# Mutations in an antibody Fv modelled against a HicA family toxin

The target was a HicA family addiction module toxin from the Parcubacteria group, possibly a single domain of the protein. Its binding site consisted of strands, adjoining loops and the edge of a helix. All structures and binding outcomes described here were computed, not measured.

Target sequence: MSIVPLLRSAQLIKALLGAGFRIIKQSGSHVRLRHVLDSTRQTTVPIHNFPIPRWLLHAILKQTKISLKELLKLLGKK

Starting Fv: VH: QVQLQESGAEVMKPGASVKISCKATGYTFKNSVDEWVKQRPGHGLEWIGEIEHGNGETYYNEKFKGKATFTADTSSNTAYMQLSSLTSEDSAVYYCARPAKGKIYWGQGTTLTVSS VL: DIELTQSPATLSVTPGDSVSLSCRASQSIGSLFHWYQQKSHESPRLLIKYATTRLSGIPSRFSGSGSGTDFTLSINSVETEDFGMYFCQQLLLIPGTFGGGTKLEIK

Folding the sequences together gives this model.
């Protein structure tokens, strides 16, 4: 059973870029990303100096339609 | 199945304005995005900007701010681009495009000729 | 803006030749990069998404490689239907800039 990782905003944004999302807007402390070939897949990632809460990570994965397995691959659990 | 139909070719005088439409059929989605691209011979393709149909948010290439204005009518699944203060530099083929379903759907292109 | 430089501007070949088209980005864009084909009097067509992934229906003689700043579109054994313009595009940042294009023409 995979455990949802603790991620900082930079790690999550990098994973989203690797999943085909682009940055479309940065307003203050938030980054909005949208998938380049599916506009229904979009999210906003807050930028803080603490890890993203797990409930927020789950919401972002739902909004982006990224599975936990896919996320772990993107994070280079290589 | 999904088709983007642009409005027809236009011949305009310098200083005028023109409005190009892009209607999608076979696909309706509240979060769809319509992108606009300019193509002149010898200049390749230039991204003009985009509009999100659901919320009306627009993003422009700085080069085209003040030149292009996007609107959308979500109920008719149609996006519009208005070009103002036309000059000969605006003579081009203009495409609309929509990324969806892992692909990009393109309009047939609208030829704009601005001549004095 | 991120600039894309395509080379060569024109590539003259005989059907059956194998060719490579180059596109270089002014800064790293990872794999947020597309290749397009445009035949005369037609709209562009997406060939390769994310630098390396061929779209459904695109012949296997087309392949994309590269990441970061240097990208290549390869065509093994060019067919007569392949002649036309090829454009690259970066998707990392707005505006989503295109390269200047490479014309693939019959020798």
């Amino acid at each position: 059973m995979s455990i949802v990782p603790l991620l900082r905003s930079a790690q999550l944004i990098k994973a989203l870029l690797g999943a085909g999302f682009r940055i479309i807007k940065q307003s203050g402390s938030h980054v909005r990303l949208r998938h380049v070939l599916d506009s229904t897949r979009q999210t906003t990632v807050p930028i803080h100096n603490f890890p993203i809460p797990r409930w927020l990570l789950h919401a972002i994965l739902k909004q982006t339609k990224i599975s936990l397995k896919e996320l772990l691959k993107l994070l280079g659990k290589k | 199945q999904v088709q983007l139909q642009e409005s027809g070719a236009e011949v305009m005088k310098p200083g005028a304005s023109v409005k190009i439409s892009c209607k999608a059929t076979g696909y309706t989605f509240k979060n769809s995005v319509d992108e606009w691209v300019k193509q002149r011979p010898g200049h390749g393709l230039e991204w003009i900007g985009e509009i999100e149909h659901g919320n009306g948010e627009t993003y422009y290439n700085e080069k085209f701010k003040g030149k292009a204005t996007f609107t959308a009518d979500t109920s008719s699944n149609t996006a519009y681009m208005q070009l103002s203060s036309l000059t000969s530099e605006d003579s081009a083929v203009y495409y609309c495009a929509r990324p969806a379903k892992g692909k990009i759907y393109w309009g047939q292109g609208t030829t704009l000729t601005v001549s004095s | 803006d991120i600039e894309l430089t395509q080379s060569p501007a024109t590539l003259s070949v005989t059907p059956g030749d194998s060719v490579s088209l180059s596109c270089r980005a002014s800064q790293s864009i990872g794999s947020l990069f597309h290749w397009y084909q445009q035949k005369s009097h037609e709209s562009p067509r997406l060939l390769i998404k994310y630098a390396t992934t061929r779209l459904s229906g695109i012949p296997s003689r087309f392949s994309g490689s590269g990441s970061g700043t240097d990208f290549t579109l390869s065509i093994n054994s060019v067919e007569t239907e392949d002649f036309g313009m090829y454009f690259c595009q970066q998707l990392l940042l707005i505006p989503g800039t295109f390269g200047g294009g490479t014309k693939l023409e019959i020798k």

Antibody residues are labelled VH or VL and numbered sequentially along each chain. Initially, VH glutamates paired with target R32 and R34, CDR-H3 and VL enclosed the target's V36–L37 loop, and CDR-L1 and CDR-L3 covered target residues between L17 and I24. Each design was compared with the working design, the best up to that point.

## 1. VL G96->N

VL G96->N in CDR-L3 was predicted to diminish binding. The glycine had only grazed target R22, and with asparagine the complex could not be modelled reliably. The loop may need glycine's small size or backbone freedom.

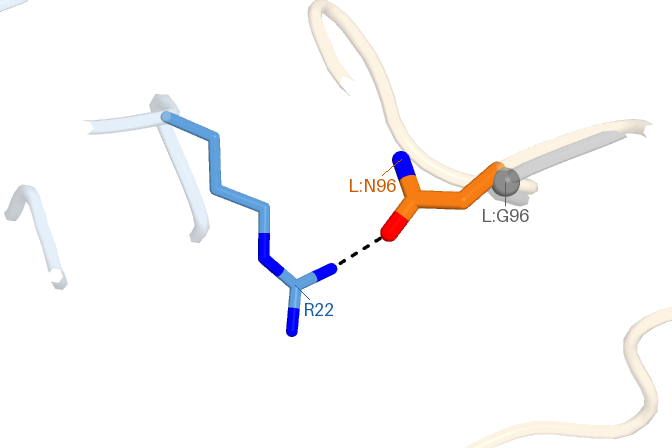
VL G96->N near target R22, with the old side chain in gray, the new one in orange and target residues in blue. Only one of the repeated predictions is pictured each time, with dashes for its possible hydrogen bonds; the text follows the consensus of the predictions, so the two can differ.

## 2. VL L32->V

With VL L32->V in CDR-L1, predicted affinity was lower. Leucine had rested against target L17, G20 and F21, whereas valine gave no dependable binding mode. The shorter side chain may have fallen short of this nonpolar patch.

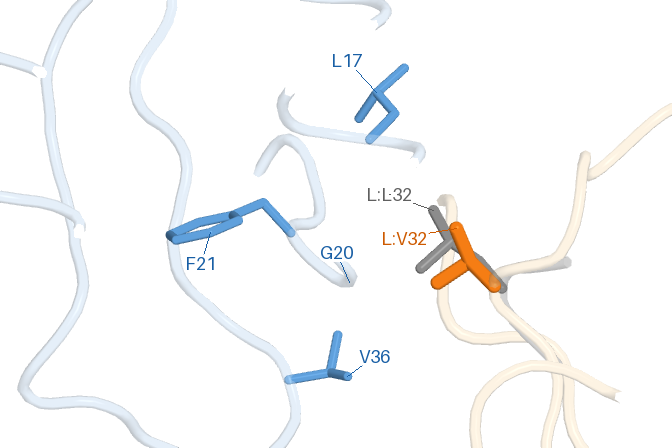
VL L32->V with target L17, G20, F21 and V36.

## 3. VH G102->A

VH G102->A in CDR-H3 lowered predicted affinity. A backbone hydrogen bond between the glycine and target L37 gave way to marginal contact, suggesting that even a methyl group shifted the loop. The starting Fv remained the working design.

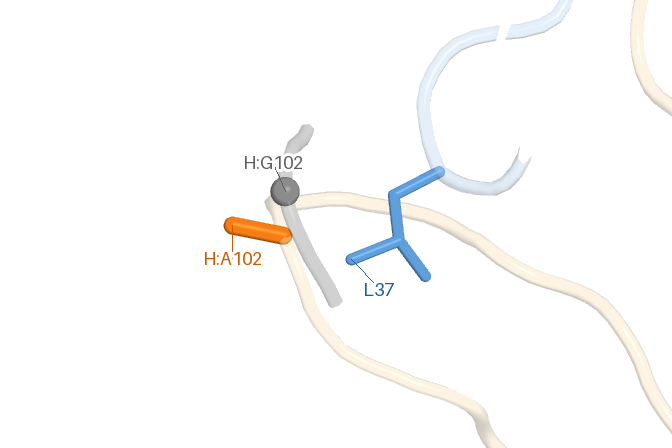
VH G102->A beside target L37.

## 4. VL H34->W

VL H34->W in CDR-L1 was predicted to boost binding and became the working design. Histidine had scarcely reached target V36 and L37, but tryptophan lay against both, its larger ring probably filling space beside these hydrophobic side chains. Target I23 also gained a backbone hydrogen bond with VL L92 and packing from VL L93. The VH G102 bond to target L37 disappeared, so it was evidently dispensable here.

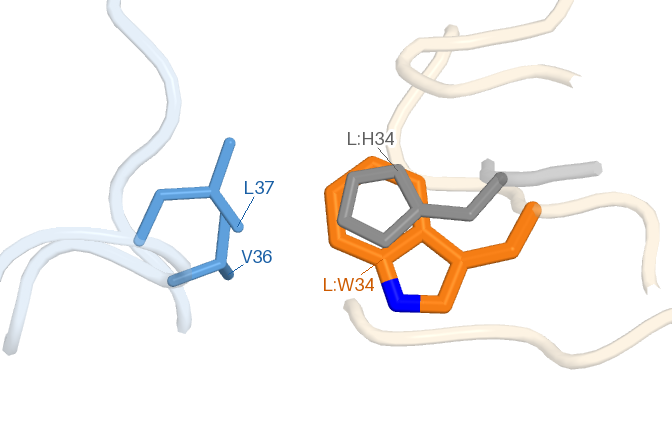
VL H34->W with target V36 and L37.

## 5. VH E50->Y / VH G102->W

Predicted affinity was much lower for VH E50->Y / VH G102->W, in CDR-H2 and CDR-H3. No reliable complex emerged. Tyrosine could not reproduce the glutamate's salt bridge to target R34, and tryptophan added bulk near target L37; either could have been responsible.

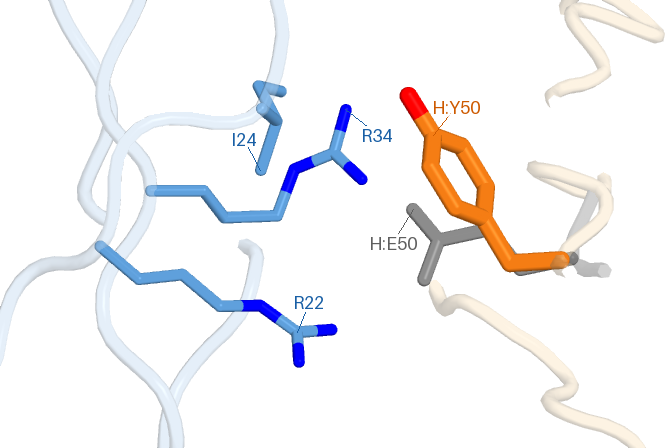
VH E50->Y with target R22, I24 and R34.

## 6. VL L32->V / VL L92->F

VL L32->V / VL L92->F, in CDR-L1 and CDR-L3, was predicted to diminish binding sharply. Both leucines had lain against target L17, and without them the Fv had no well-defined placement. Valine had already fared poorly in design 2, leaving phenylalanine's share unclear from this pair.

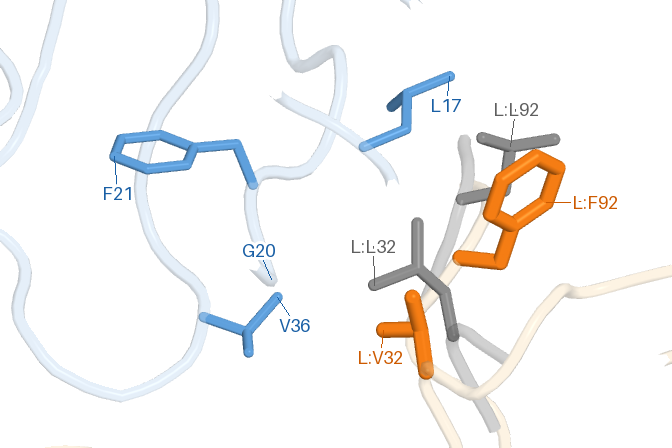
VL L32->V / VL L92->F with target L17, G20, F21 and V36.

## 7. VH I104->M / VL I94->Q

For VH I104->M / VL I94->Q, in CDR-H3 and CDR-L3, predicted affinity was lower. The isoleucines had packed against target L37 and I24, respectively, while their replacements only brushed the surface. VH G102 regained its bond to target L37, but VL L92 lost its bond to target I23. Flexible methionine and polar glutamine may each have fitted these hydrophobic spots less snugly.

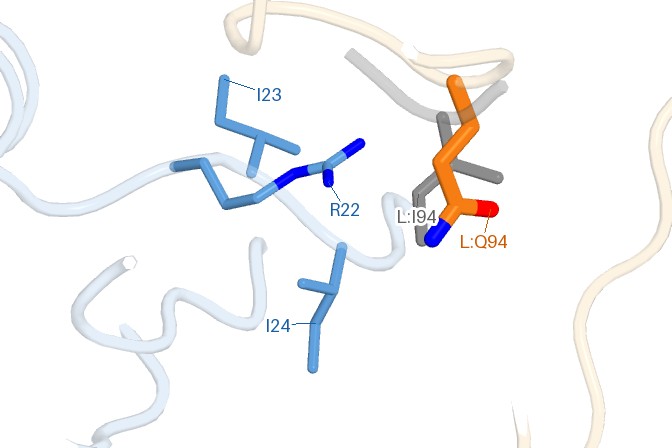
VL I94->Q with target R22, I23 and I24.

## 8. VH G102->F / VL L91->K

VH G102->F / VL L91->K, in CDR-H3 and CDR-L3, was predicted to diminish binding. Phenylalanine found no lasting contact. Lysine kept the backbone hydrogen bond to target R22 but lay against that arginine instead of target V36, bringing like charges together. VL L93 lost its bond to R22, which now paired with VH E50. The mutations' separate effects were unresolved.

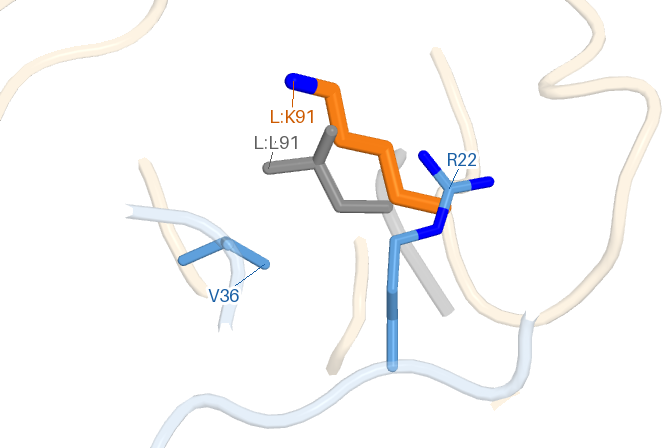
VL L91->K with target R22 and V36.

## 9. VL L32->F / VL L92->Q

VL L32->F / VL L92->Q gave a far lower predicted affinity. The leucines around target L17 were replaced by a bulky ring and a polar amide, and no trustworthy complex resulted. This patch seemed sensitive to shape, polarity or both.

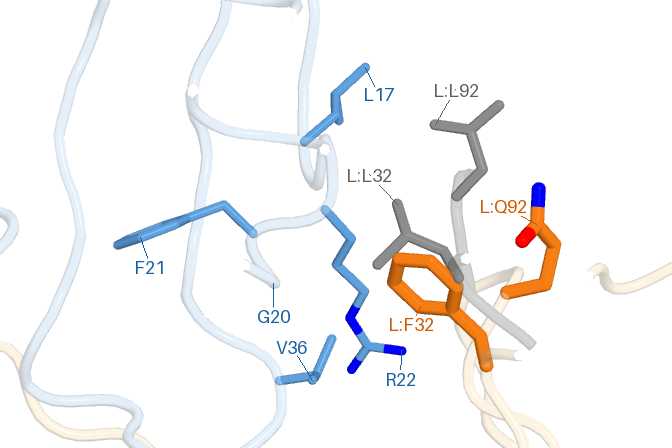
VL L32->F / VL L92->Q with target L17, G20, F21, R22 and V36.

## 10. VL L92->F

On its own, VL L92->F was predicted to diminish binding. Unlike leucine, phenylalanine only skimmed target L17 and made no backbone bond to target I23. VL L32 also left L17, and target R22 exchanged its bond with VL L93 for a salt bridge to VH E50. The ring probably displaced CDR-L3 from the target strand.

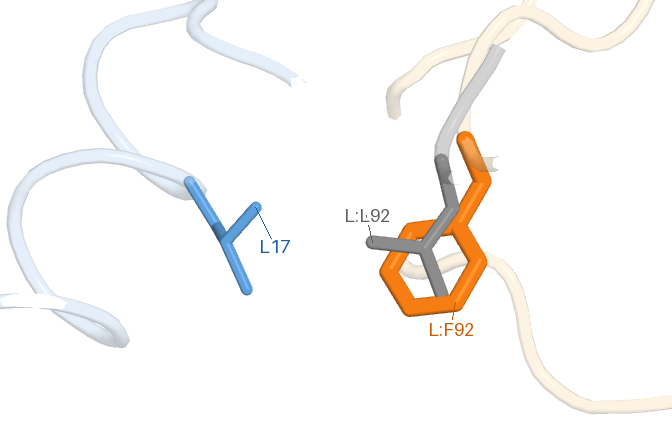
VL L92->F beside target L17.

## 11. VH S32->H / VL K49->M

Predicted affinity fell with VH S32->H / VL K49->M, in CDR-H1 and the VL framework. Histidine was as peripheral to target S39 as serine had been, and methionine kept the lysine's contact with target L37. VL Y50 lost its packing on L37, but the contacts otherwise explained little.

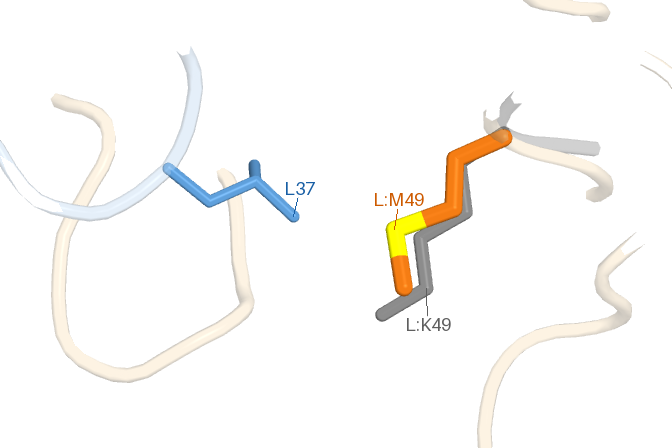
VL K49->M beside target L37.

## 12. VL L32->H

VL L32->H was predicted to diminish binding greatly. Histidine still touched target L17 and formed hydrogen bonds to the target backbone at L17 and F21. However, VL L91 and L93 lost their backbone bonds to target R22, which again paired with VH E50, and VL Y50 left target V36. The new polar contacts apparently came at the expense of the surrounding fit.

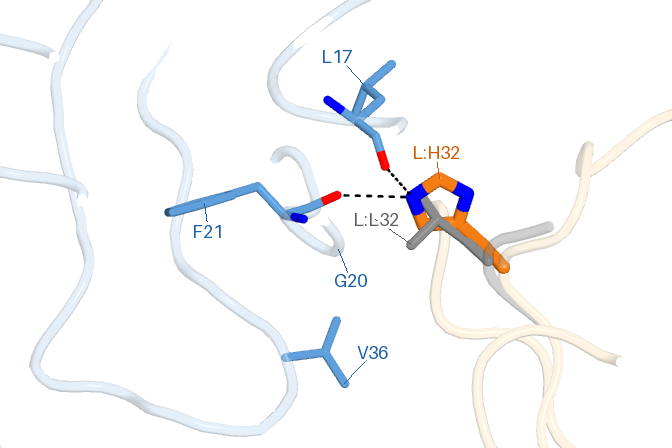
VL L32->H with target L17, G20, F21 and V36.

## 13. VH Y59->E

With VH Y59->E in CDR-H2, predicted affinity was far lower. Tyrosine had lain along target K25 and hydrogen-bonded to target R32, whereas glutamate offered only a salt bridge to K25. An ion pair, which must compete with water, was probably a poor substitute for the ring's broad surface.

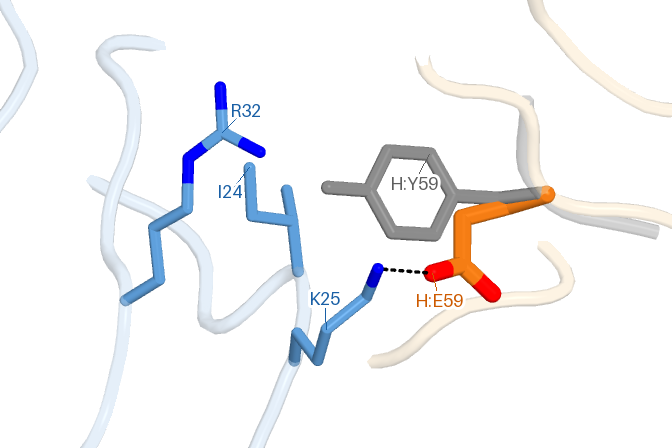
VH Y59->E with target I24, K25 and R32.

## 14. VL I94->L

VL I94->L was predicted to boost binding and was carried forward. Both isomers packed against target I24, and VH Y59 lost its packing on target K25, so the contacts did not explain the gain. Leucine's different branching may simply have fitted better.

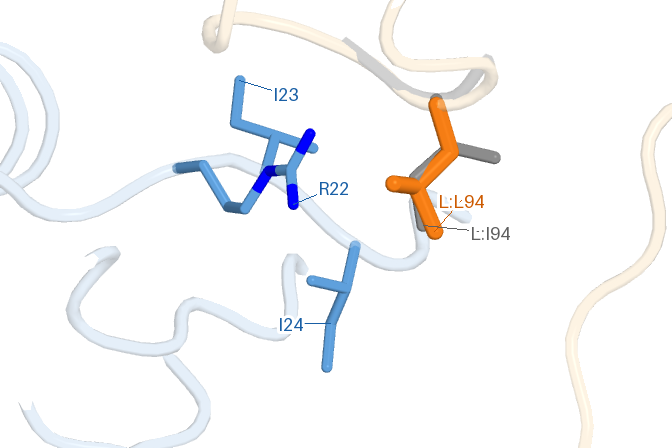
VL I94->L with target R22, I23 and I24.

## 15. VH K103->R / VL L91->V

Predicted affinity was higher for VH K103->R / VL L91->V, and both mutations entered the working design. Arginine in CDR-H3, like lysine, barely reached target L37. Valine preserved the backbone bond to target R22 and the packing against target V36. With contacts unchanged, neither the cause nor the responsible mutation was evident.

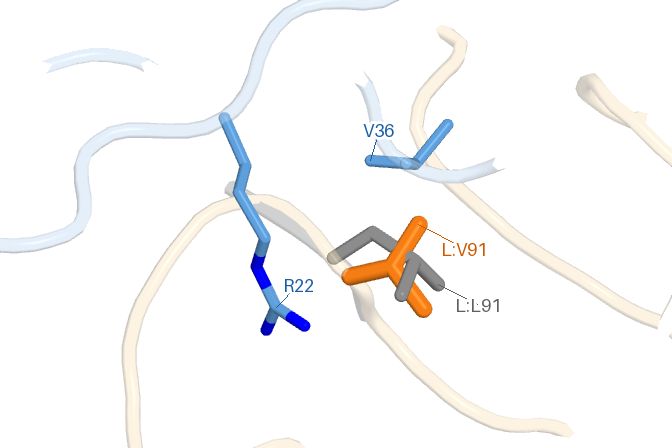
VL L91->V with target R22 and V36.

## 16. VH P99->A / VL W34->Y

VH P99->A / VL W34->Y, in CDR-H3 and CDR-L1, was predicted to diminish binding. Alanine kept proline's contact with target L37, but tyrosine reached only target V36, where tryptophan had also covered L37. This agreed with design 4 in favoring the larger ring, although losing proline's rigidity may have contributed.

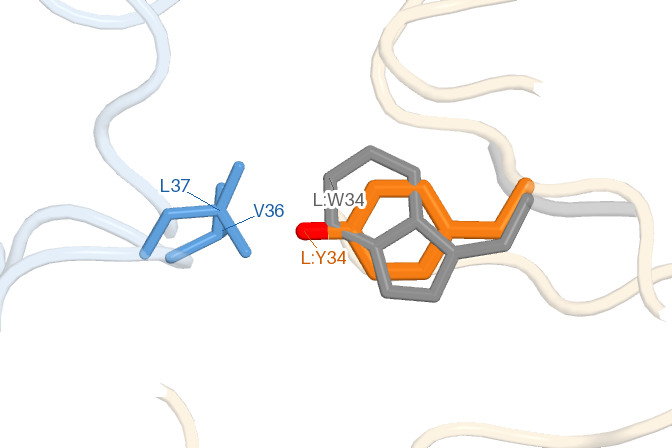
VL W34->Y with target V36 and L37.

## 17. VH F29->S / VH E52->R

VH F29->S / VH E52->R, in CDR-H1 and CDR-H2, raised predicted affinity and became the working design. Serine lightly touched target T40, where phenylalanine had made no consistent contact. Arginine gave up the glutamate's salt bridges to target R32 and R34 and sat near the like-charged R34, but hydrogen-bonded to target Q42 and the backbone of target S39. VH Y59 also returned to target K25.

VH E50 and E57 still paired with the target arginines, perhaps making the charge reversal tolerable. Neither mutation was tested alone.

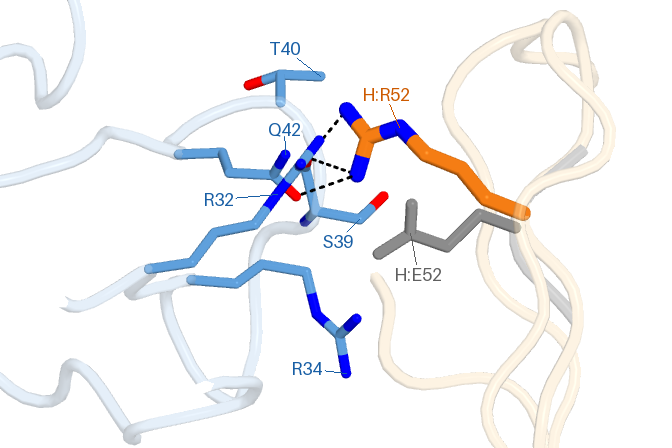
VH E52->R with target R32, R34, S39, T40 and Q42.

## 18. VL V91->L / VL L93->M

For VL V91->L / VL L93->M in CDR-L3, predicted affinity was lower. Both positions kept their backbone bonds to target R22. The restored leucine added packing against R22, and VL L32 regained target L17, but methionine lost the contact with target I23. That loss, or crowding at position 91, may have outweighed the gains.

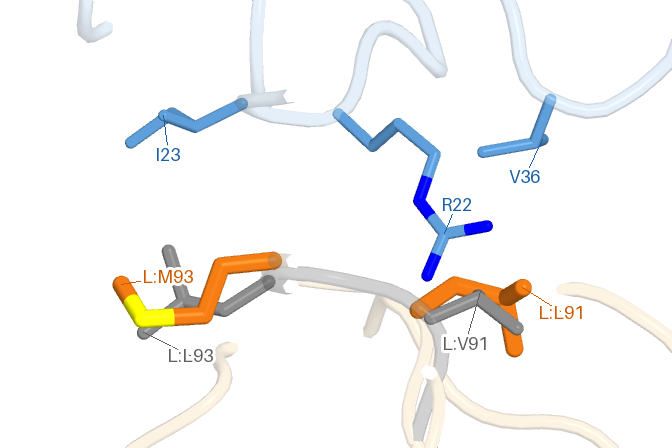
VL V91->L / VL L93->M with target R22, I23 and V36.

## Final design

Design 17 was the best overall, with a confidently modelled interface and a predicted affinity far higher than that of the starting Fv. It carried VH F29->S / VH E52->R / VH K103->R / VL H34->W / VL L91->V / VL I94->L.

Final sequence: VH: QVQLQESGAEVMKPGASVKISCKATGYTSKNSVDEWVKQRPGHGLEWIGEIRHGNGETYYNEKFKGKATFTADTSSNTAYMQLSSLTSEDSAVYYCARPAKGRIYWGQGTTLTVSS VL: DIELTQSPATLSVTPGDSVSLSCRASQSIGSLFWWYQQKSHESPRLLIKYATTRLSGIPSRFSGSGSGTDFTLSINSVETEDFGMYFCQQVLLLPGTFGGGTKLEIK

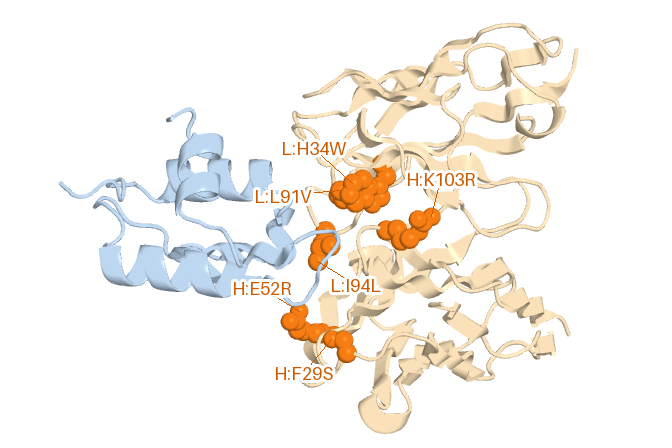
The final complex, with the target in pale blue, the Fv in pale orange and side chains that differ from the start as orange spheres.

## What the predictions favored

The predictions favored hydrophobic enclosure of target V36 and L37, with tryptophan at VL 34 supported by VL K49, Y50 and V91 and by VH P99 and I104. Along target L17 to I24, they favored aliphatic side chains: leucine at VL 32, 92, 93 and 94, with the CDR-L3 backbone hydrogen-bonded to target R22 and I23.

On the polar side, the best design kept glutamates at VH 50 and 57 for target R34 and R32, and tyrosine at VH 59 against target I24 and K25. Arginine at VH 52, introduced together with serine at VH 29, reached target S39 and Q42, beside the contacts of VH N31 and V33 with S39.

The predictions argued against replacing the glycines at VL 96 and VH 102, placing valine or histidine at VL 32, or putting phenylalanine at VL 92. They also disfavored trading packing for new polar contacts, as at VH 59, and mutations that broke the CDR-L3 backbone bonds to target R22.